Recognition of an acylphosphatase surface by a nanobody

The surface of acylphosphatase covered by the nanobody in this study comprised the end of a helix, the loop that followed it and a stretch of β-strand. It displayed a mixture of acidic, basic, aliphatic and aromatic side chains.

Target sequence: MTIKTIQIVVTGQVQGVGFRFSTYQKATKIKLTGYVKNLSTGQVEIVTQGSEEQIKELLQWLDDGGPRSAHIERYHVTDYTKDTVFSRFAVTY

Starting nanobody (VHH) sequence: EVQLVESGGGVVQPGGSLRLSCAASGFTVGDDALYWYRQAAGIERELIASIGTSGTTYYVDSVKGRFTISRDNSENTMYLQMNSLRAEDTGLYYCAALVRLRAFEVEKYWGQGTLVTVSS

Predicted starting complex, target first:
């Protein structure tokens, strides 16, 4: 069983448009853990932990534009190298 | 170099049909999510249809049942079939794609737009 943790940084009109809450809802439905957080740069950080298949489902949701209220211009994925285990998906600050 | 070029816009009577094309270069249409947006005068650009990498489609309620998004991988082209056109469908239509540039980097690209006018 392979559990992966990734960081996604999303750029666009993504703060103040319900993006974090929508991401929380989507990730919870998929049964991913981690967090979503606004960055001071205006970007949104998503850190998520789960199977490869679960992560693909979240990325496909972003590829399809995420929530209708947001406007994604780009996103970038990196491996999350900390050994943190997340028990739930949370909106953080 | 990623490019998207729309064509097929024009003037049509209410109830009529048009088919828009979005020719892509610099990436493979089948590999990325694709979008149609429209912009009416004085209004922000709005997403009206999308097709995901798996082929899953989305339509905004105002066009659902009238518009169909599709792609043809052999022609590297996306289409928007617009039937039962209404005056409120008038606007500038843009195609867009979220293109994977590298293994870990995705970026949206836009076409220049094609004008659709529905006049009675």
């Amino acid at each position: 069983m392979t559990i992966k943790t990734i960081q996604i940084v999303v750029t666009g009109q993504v703060q103040g448009v319900g993006f974090r809450f929508s991401t929380y809802q989507k990730a919870t439905k998929i049964k991913l853990t981690g967090y979503v957080k606004n960055l001071s740069t205006g970007q949104v950080e998503i850190v998520t932990q789960g199977s490869e298949e679960q992560i693909k489902e979240l990325l496909q949701w972003l590829d399809d534009g995420g929530p209708r209220s947001a406007h994604i211009e780009r996103y970038h994925v990196t491996d999350y190298t900390k050994d943190t285990v997340f028990s739930r998906f949370a909106v953080t600050y | 170099e990623v490019q998207l070029v729309e064509s097929g816009g024009g003037v049509v009577q209410p109830g009529g049909s048009l088919r828009l094309s979005c020719a892509a270069s610099g990436f493979t249409v089948g590999d990325d999510a694709l979008y149609w947006y429209r912009q009416a005068a004085g209004i922000e650009r709005e997403l009206i249809a999308s097709i995901g990498t798996s082929g899953t489609t989305y339509y905004v309620d105002s066009v659902k049942g009238r518009f169909t998004i599709s792609r043809d991988n052999s022609e590297n082209t996306m289409y928007l079939q617009m039937n039962s056109l209404r005056a409120e469908d008038t606007g500038l239509y843009y195609c867009a794609a979220l293109v994977r540039l590298r293994a870990f980097e995705v970026e949206k690209y836009w076409g220049q737009g094609t004008l659709v006018t529905v006049s009675s």

All structures and binding effects described here were predicted by computation, and none was measured. Numbering ran sequentially along each chain rather than by an antibody scheme, and residues belong to the nanobody unless assigned to the target. Each variant was made from and compared with the parent sequence, meaning the best design up to that point.

(1) R100A/K108E removed two positive charges from CDR3, the third binding loop, and added a negative one. The starting design could not be placed reliably on the target, so neither original residue had known partners. The variant was predicted to behave as a compromised binder and was set aside. Its placement was also uncertain, and the two mutations could not be judged separately.

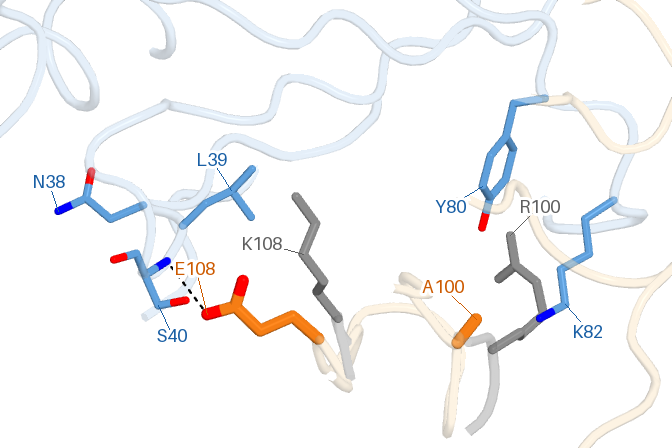
R100A/K108E is shown near target Asn38, Leu39, Ser40, Tyr80 and Lys82, with the parent laid onto the variant's pose, old side chains in gray, new ones in orange and target residues in blue. The close-ups each come from a single predicted structure, whose polar contacts are dashed; a bond that most other predictions lack is treated as absent in the text.

(2) G52N/V106L put an amide in place of a CDR2 glycine and lengthened an aliphatic side chain in CDR3, both at positions without defined contacts. Following these mutations, the modelled complex was less stable. No dependable geometry emerged to show which was responsible.

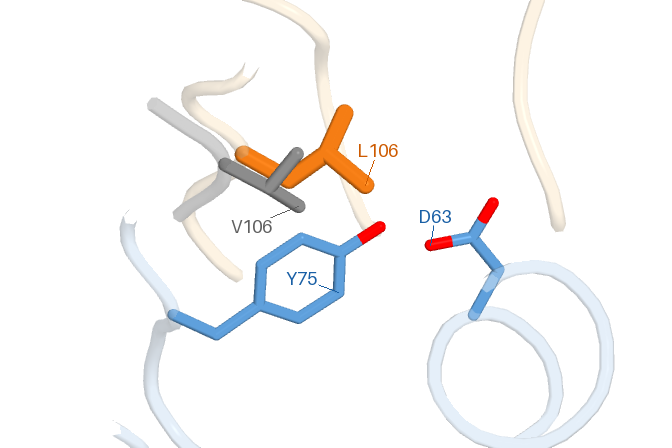
The V106L mutation of this pair is shown with target Asp63 and Tyr75.

(3) F104V/K108W removed one aromatic ring from CDR3 and introduced another in place of a lysine. What the original residues touched was unresolved. Binding was computed for the pair, which hurt it. The variant's orientation remained doubtful, leaving the loss unexplained.

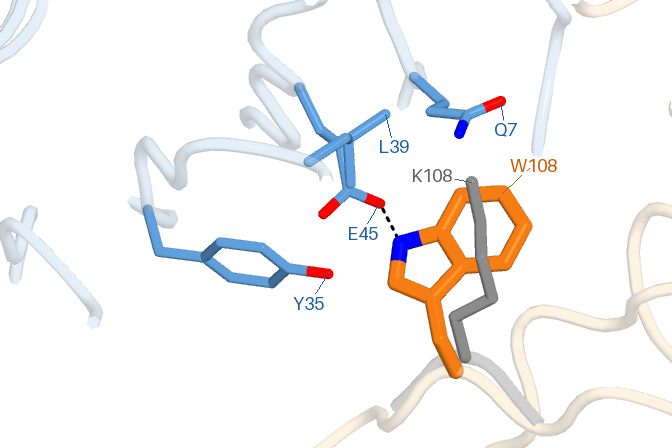
K108W is shown near target Gln7, Tyr35, Leu39 and Glu45, with the parent laid onto the variant's pose.

(4) V106L alone exchanged the β-branched Val106, whose partners were undefined, for the longer leucine. This variant behaved as a poorer binder in the prediction, again without a settled position. The leucine could therefore have accounted for the loss in variant 2, leaving the effect of G52N unknown.

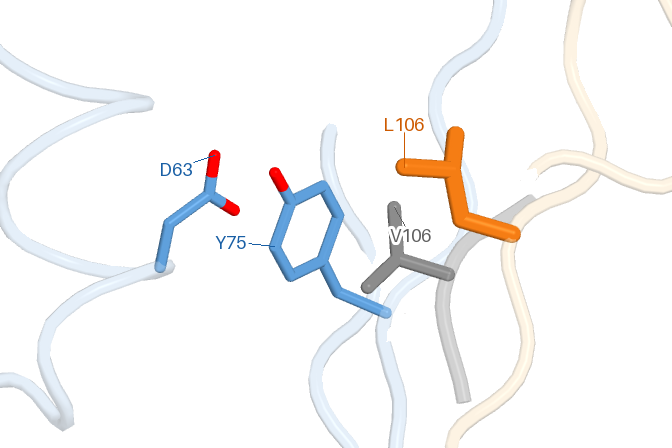
The single mutation V106L is shown with target Asp63 and Tyr75.

(5) F104L replaced the ring of Phe104, which had no assignable contacts, with an aliphatic group. Following the mutation, the complex was predicted to be about equally stable, and the parent sequence was retained. Another large hydrophobic residue seemed tolerable here, although no reliable structure supported that reading.

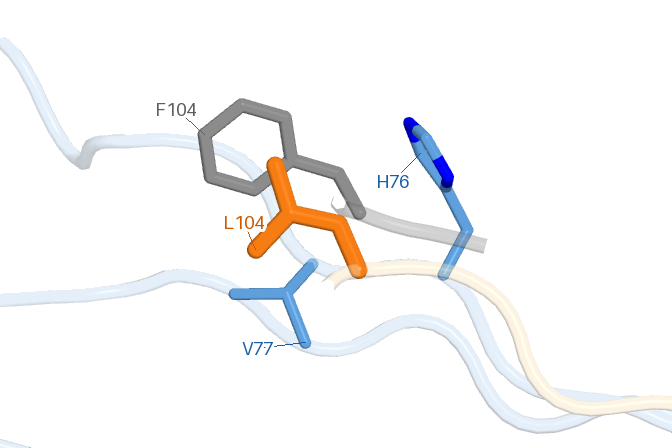
F104L is shown with target His76 and Val77.

(6) V106G removed the side chain of Val106, still of uncertain position. In the calculation, this hurt binding, and the interface stayed unresolved. Since both leucine and glycine fell short, valine's size or its preference for an extended backbone may have mattered.

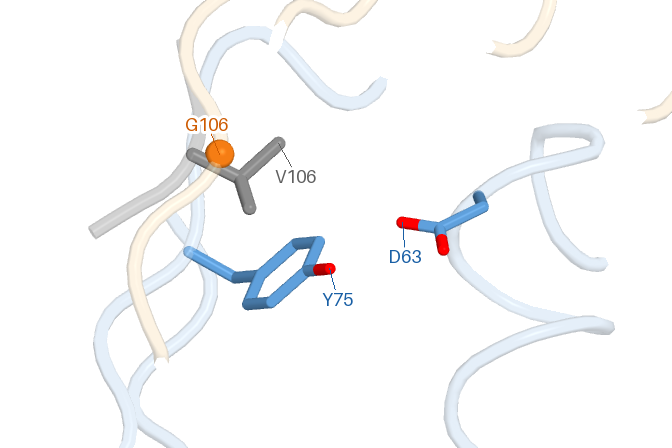
V106G is shown with target Asp63 and Tyr75.

(7) S50G deleted a small polar side chain of CDR2 with no established partner. The variant behaved as a binder roughly equivalent to the parent sequence in predicted strength and was not carried forward. It was no easier to place on the target.

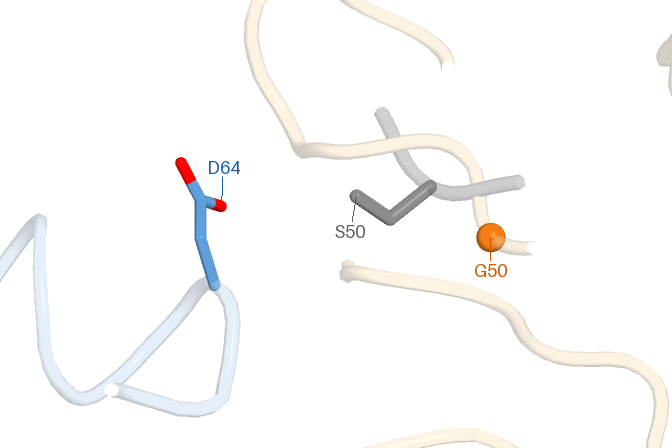
S50G is shown with target Asp64.

(8) G52I installed a branched hydrophobic side chain at Gly52 in CDR2, where no contact had been assignable. Following G52I, the modelled complex was far more stable, and this variant became the parent sequence. The nanobody now took up a well-defined position, with Ile52 resting against target Asp64. Isoleucine probably supplied packing surface that glycine lacked, and it may also have stiffened the loop.

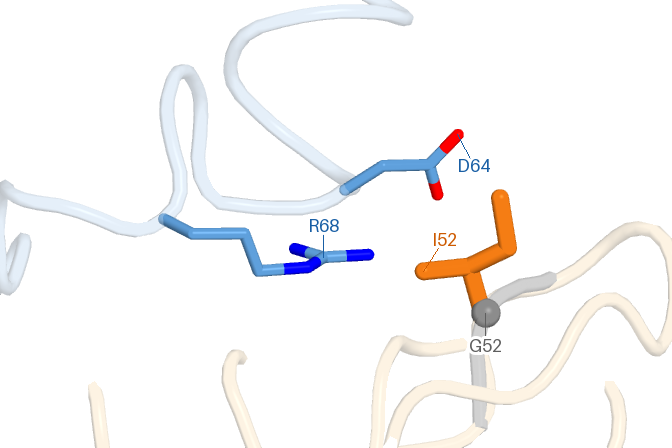
G52I is shown near target Asp64 and Arg68, with the parent laid onto the variant's pose.

(9) K108R altered a CDR3 lysine that lay against target Glu73 and shared a main-chain hydrogen bond with it. The mutation hurt predicted binding. Arg108 kept both interactions, reached target His71 and added a hydrogen bond to the backbone of target Ile72, so the contacts did not explain the loss.

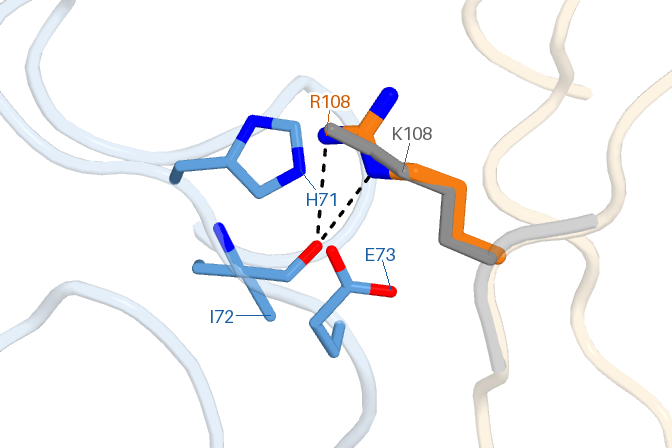
K108R is shown with target His71, Ile72 and Glu73.

(10) L98H placed an imidazole in CDR3 where Leu98 had nestled against target Asp63 and Ile72. The variant was predicted to be a severely compromised binder and no longer had a definite orientation. A flat, polar ring was presumably a poor substitute for leucine's compact, nonpolar fit between helix and strand.

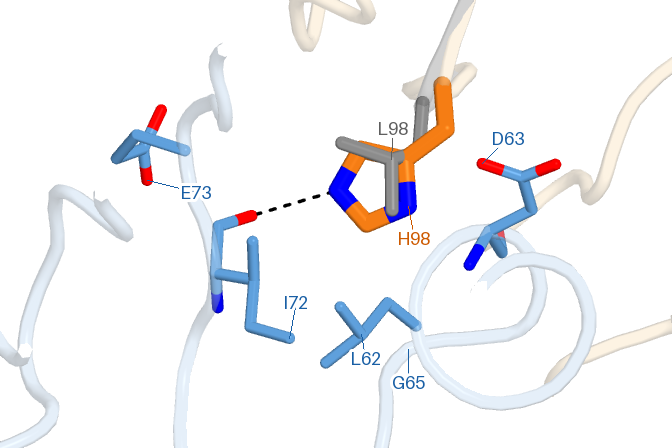
L98H is shown with target Leu62, Asp63, Gly65, Ile72 and Glu73.

(11) Y58A truncated the CDR2 tyrosine that leaned on target Arg68. Following the mutation, the computed complex was less stable. Ala58 still touched that arginine, while Tyr35 gained a hydrogen bond to the backbone of target Asp64 and Tyr37 met target His71. These additions apparently did not make up for the broad face that an aromatic ring offers an arginine.

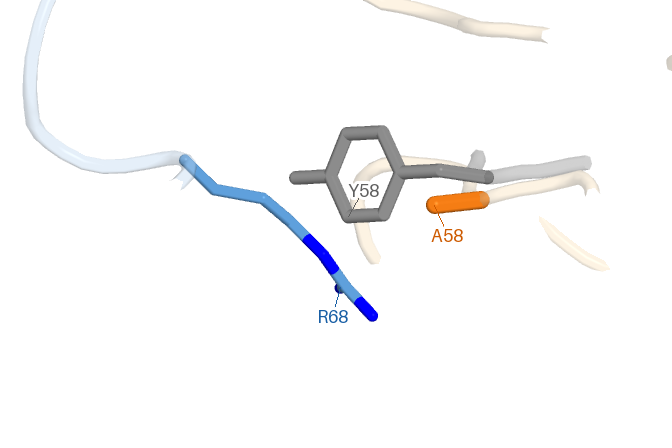
Y58A is shown with target Arg68.

(12) K108D reversed the charge of Lys108, the packing and backbone partner of target Glu73. Binding was modelled for this mutation, which hurt it badly and left the nanobody without a reliable placement. Repulsion from the glutamate was a plausible cause, although the arginine variant had shown that positive charge alone was insufficient here.

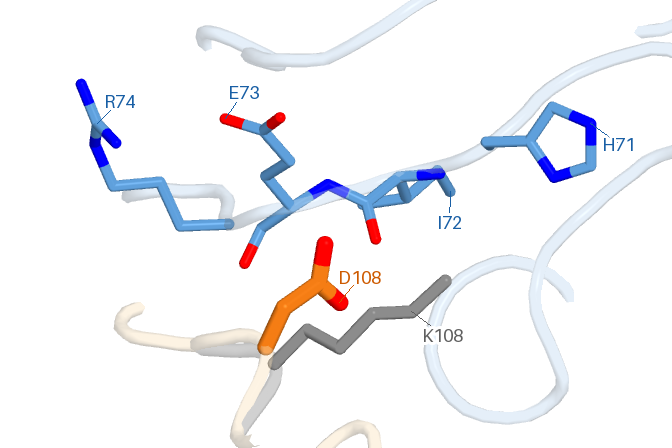
K108D is shown near target His71, Ile72, Glu73 and Arg74, with the variant laid onto the parent's pose.

(13) E105L/E107Q neutralized two CDR3 glutamates. Glu105 had only grazed target Tyr75 and His76, whereas Glu107 lay against target Arg74. The variant behaved as an improved binder in the prediction and became the parent sequence. Leu105 brushed target Arg74, Tyr75 and His76, and Gln107 stayed against the arginine. New hydrogen bonds joined Lys108 to the backbone of target Ile72 and Trp110 to target Glu73, while one from the Phe104 backbone to target His76 disappeared. This comparison alone could not divide the credit.

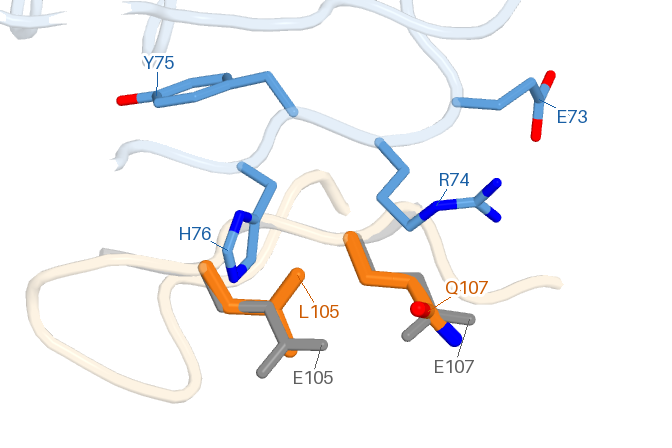
E105L/E107Q is shown with target Glu73, Arg74, Tyr75 and His76.

(14) Q107E restored the glutamate where Gln107 contacted target Arg74, leaving Leu105 in place. Following this reversal, predicted stability was about the same, and the parent sequence kept Gln107. Glu107 still met the arginine, but the two newly gained hydrogen bonds were lost, evidently at little cost. The preceding improvement thus probably came mainly from E105L, perhaps because leucine was easier than a carboxylate to withdraw from water at the interface rim.

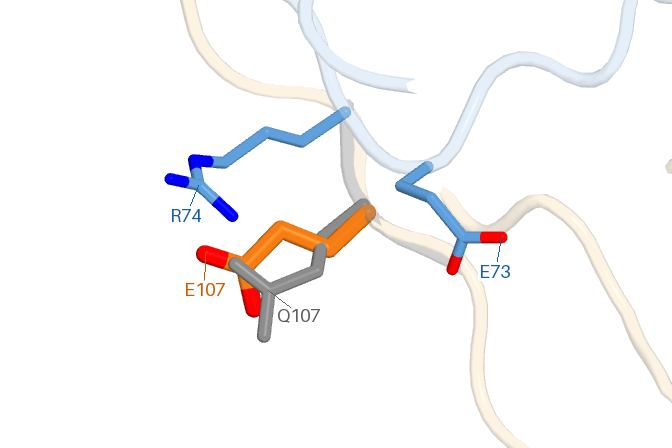
Q107E is shown with target Glu73 and Arg74.

(15) R100I substituted a hydrocarbon for Arg100 of CDR3, which formed a salt bridge with target Asp63 and a hydrogen bond to target Tyr75. The mutation greatly hurt computed binding, and the arrangement of the complex became uncertain. Isoleucine's side chain could make neither polar interaction, which likely explained the loss.

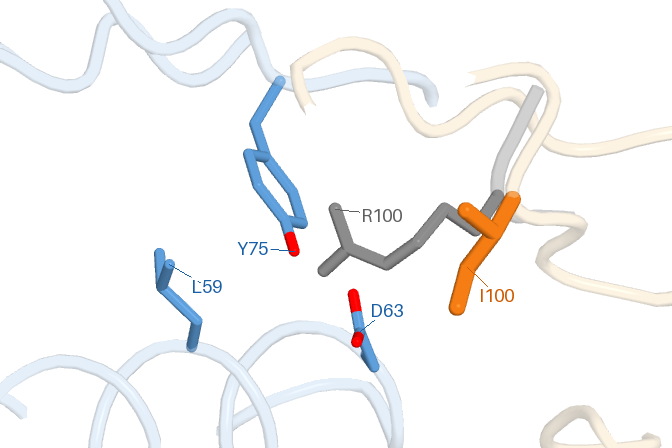
R100I is shown with target Leu59, Asp63 and Tyr75.

(16) R102S shortened a CDR3 arginine that had no persistent contact with the target. The variant was predicted to be an improved binder and was adopted as the parent sequence. Ser102 made no lasting contact either, so the interface offered no direct explanation. An effect on loop conformation or overall charge remained possible.

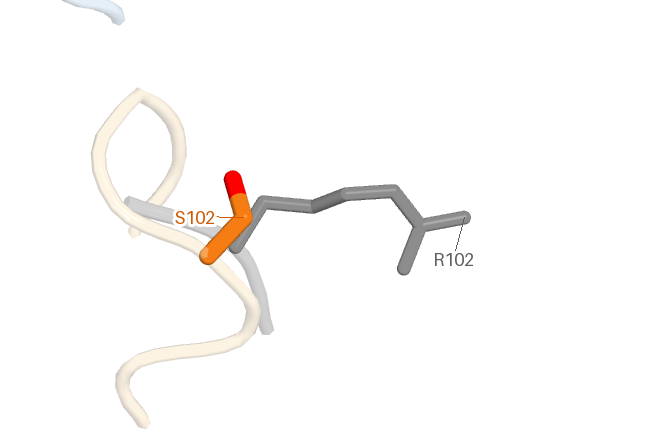
R102S is shown with no target residue close enough to be drawn.

(17) I52D/F104G changed two packing residues. Ile52 had rested on target Asp64, and Phe104 had lain against target Val77 while pairing with its backbone. Following these mutations, the modelled complex was far less stable. Asp52 still touched target Asp64, bringing like charges together, and Gly104 kept the backbone hydrogen bond but lost the packing. Either defect, or both, could have been responsible.

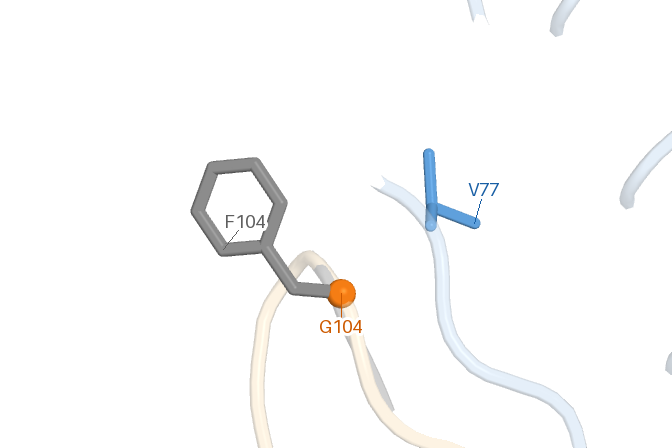
The F104G mutation of this pair is shown with target Val77.

(18) L98Y introduced a phenol ring where Leu98 met target Asp63 and Ile72. Binding was calculated to suffer greatly, and the nanobody could no longer be positioned with confidence. Together with the histidine variant, this suggested a site suited to an aliphatic side chain and intolerant of rigid rings bearing polar groups.

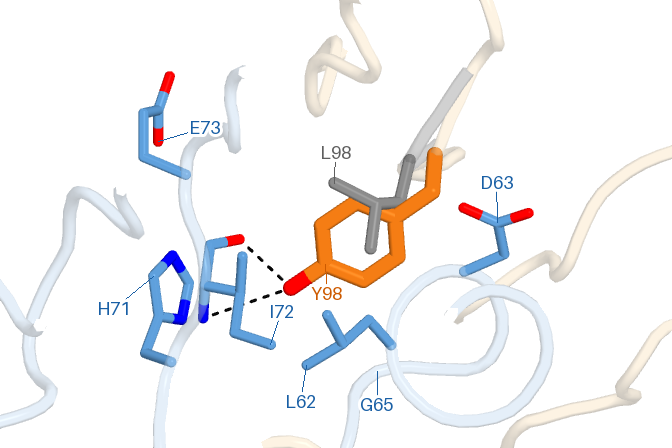
L98Y is shown with target Leu62, Asp63, Gly65, His71, Ile72 and Glu73.

(19) R100N put a short, neutral amide in place of the arginine that linked target Asp63 and Tyr75. The variant behaved as a much weaker binder in the prediction. Asn100 formed a hydrogen bond to the aspartate, but the salt bridge and the bond to the tyrosine were gone. As with isoleucine, the loss pointed to a need for arginine's charge and reach.

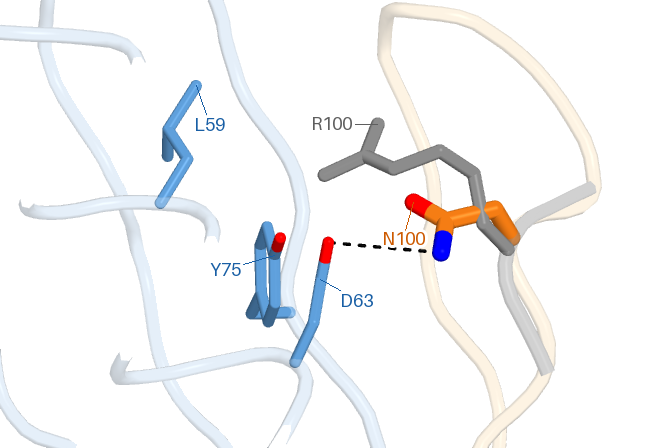
R100N is shown with target Leu59, Asp63 and Tyr75.

The best design overall was variant 16, which carried G52I/R102S/E105L/E107Q. It was predicted to bind far better than the starting nanobody, through a confidently modelled interface.

Final sequence: EVQLVESGGGVVQPGGSLRLSCAASGFTVGDDALYWYRQAAGIERELIASIITSGTTYYVDSVKGRFTISRDNSENTMYLQMNSLRAEDTGLYYCAALVRLSAFLVQKYWGQGTLVTVSS

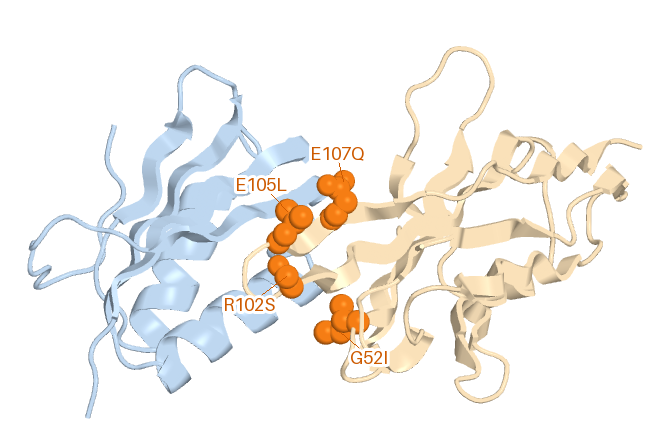
The whole final complex is shown with the target in pale blue, the nanobody in pale orange and the side chains that differ from the start as orange spheres.

Around the target's helix and loop, the predictions favored close packing combined with a well-placed positive charge. Isoleucine at position 52, against target Asp64, gave the largest gain, and neighboring Thr53 formed hydrogen bonds to target Gln60 and Asp64. Leucine was preferred at 98 against target Asp63 and Ile72, arginine at 100 to bridge target Asp63 and Tyr75, and tyrosine at 58 against target Arg68.

Along the target's strand, the favored design paired the backbones of Phe104, Val106 and Lys108 with target Val77, Tyr75 and Glu73, respectively, and each also packed against its partner. The predictions supported a large hydrophobic residue at 104, valine at 106 and lysine at 108, although the single mutations at 104 and 106 were tested before the interface was defined. They preferred leucine to glutamate at 105 and serine to arginine at 102, while 107 accepted glutamine or glutamate. They argued most strongly against polar rings at 98, shorter neutral residues at 100, aspartate at 108, and the combination of aspartate at 52 with glycine at 104.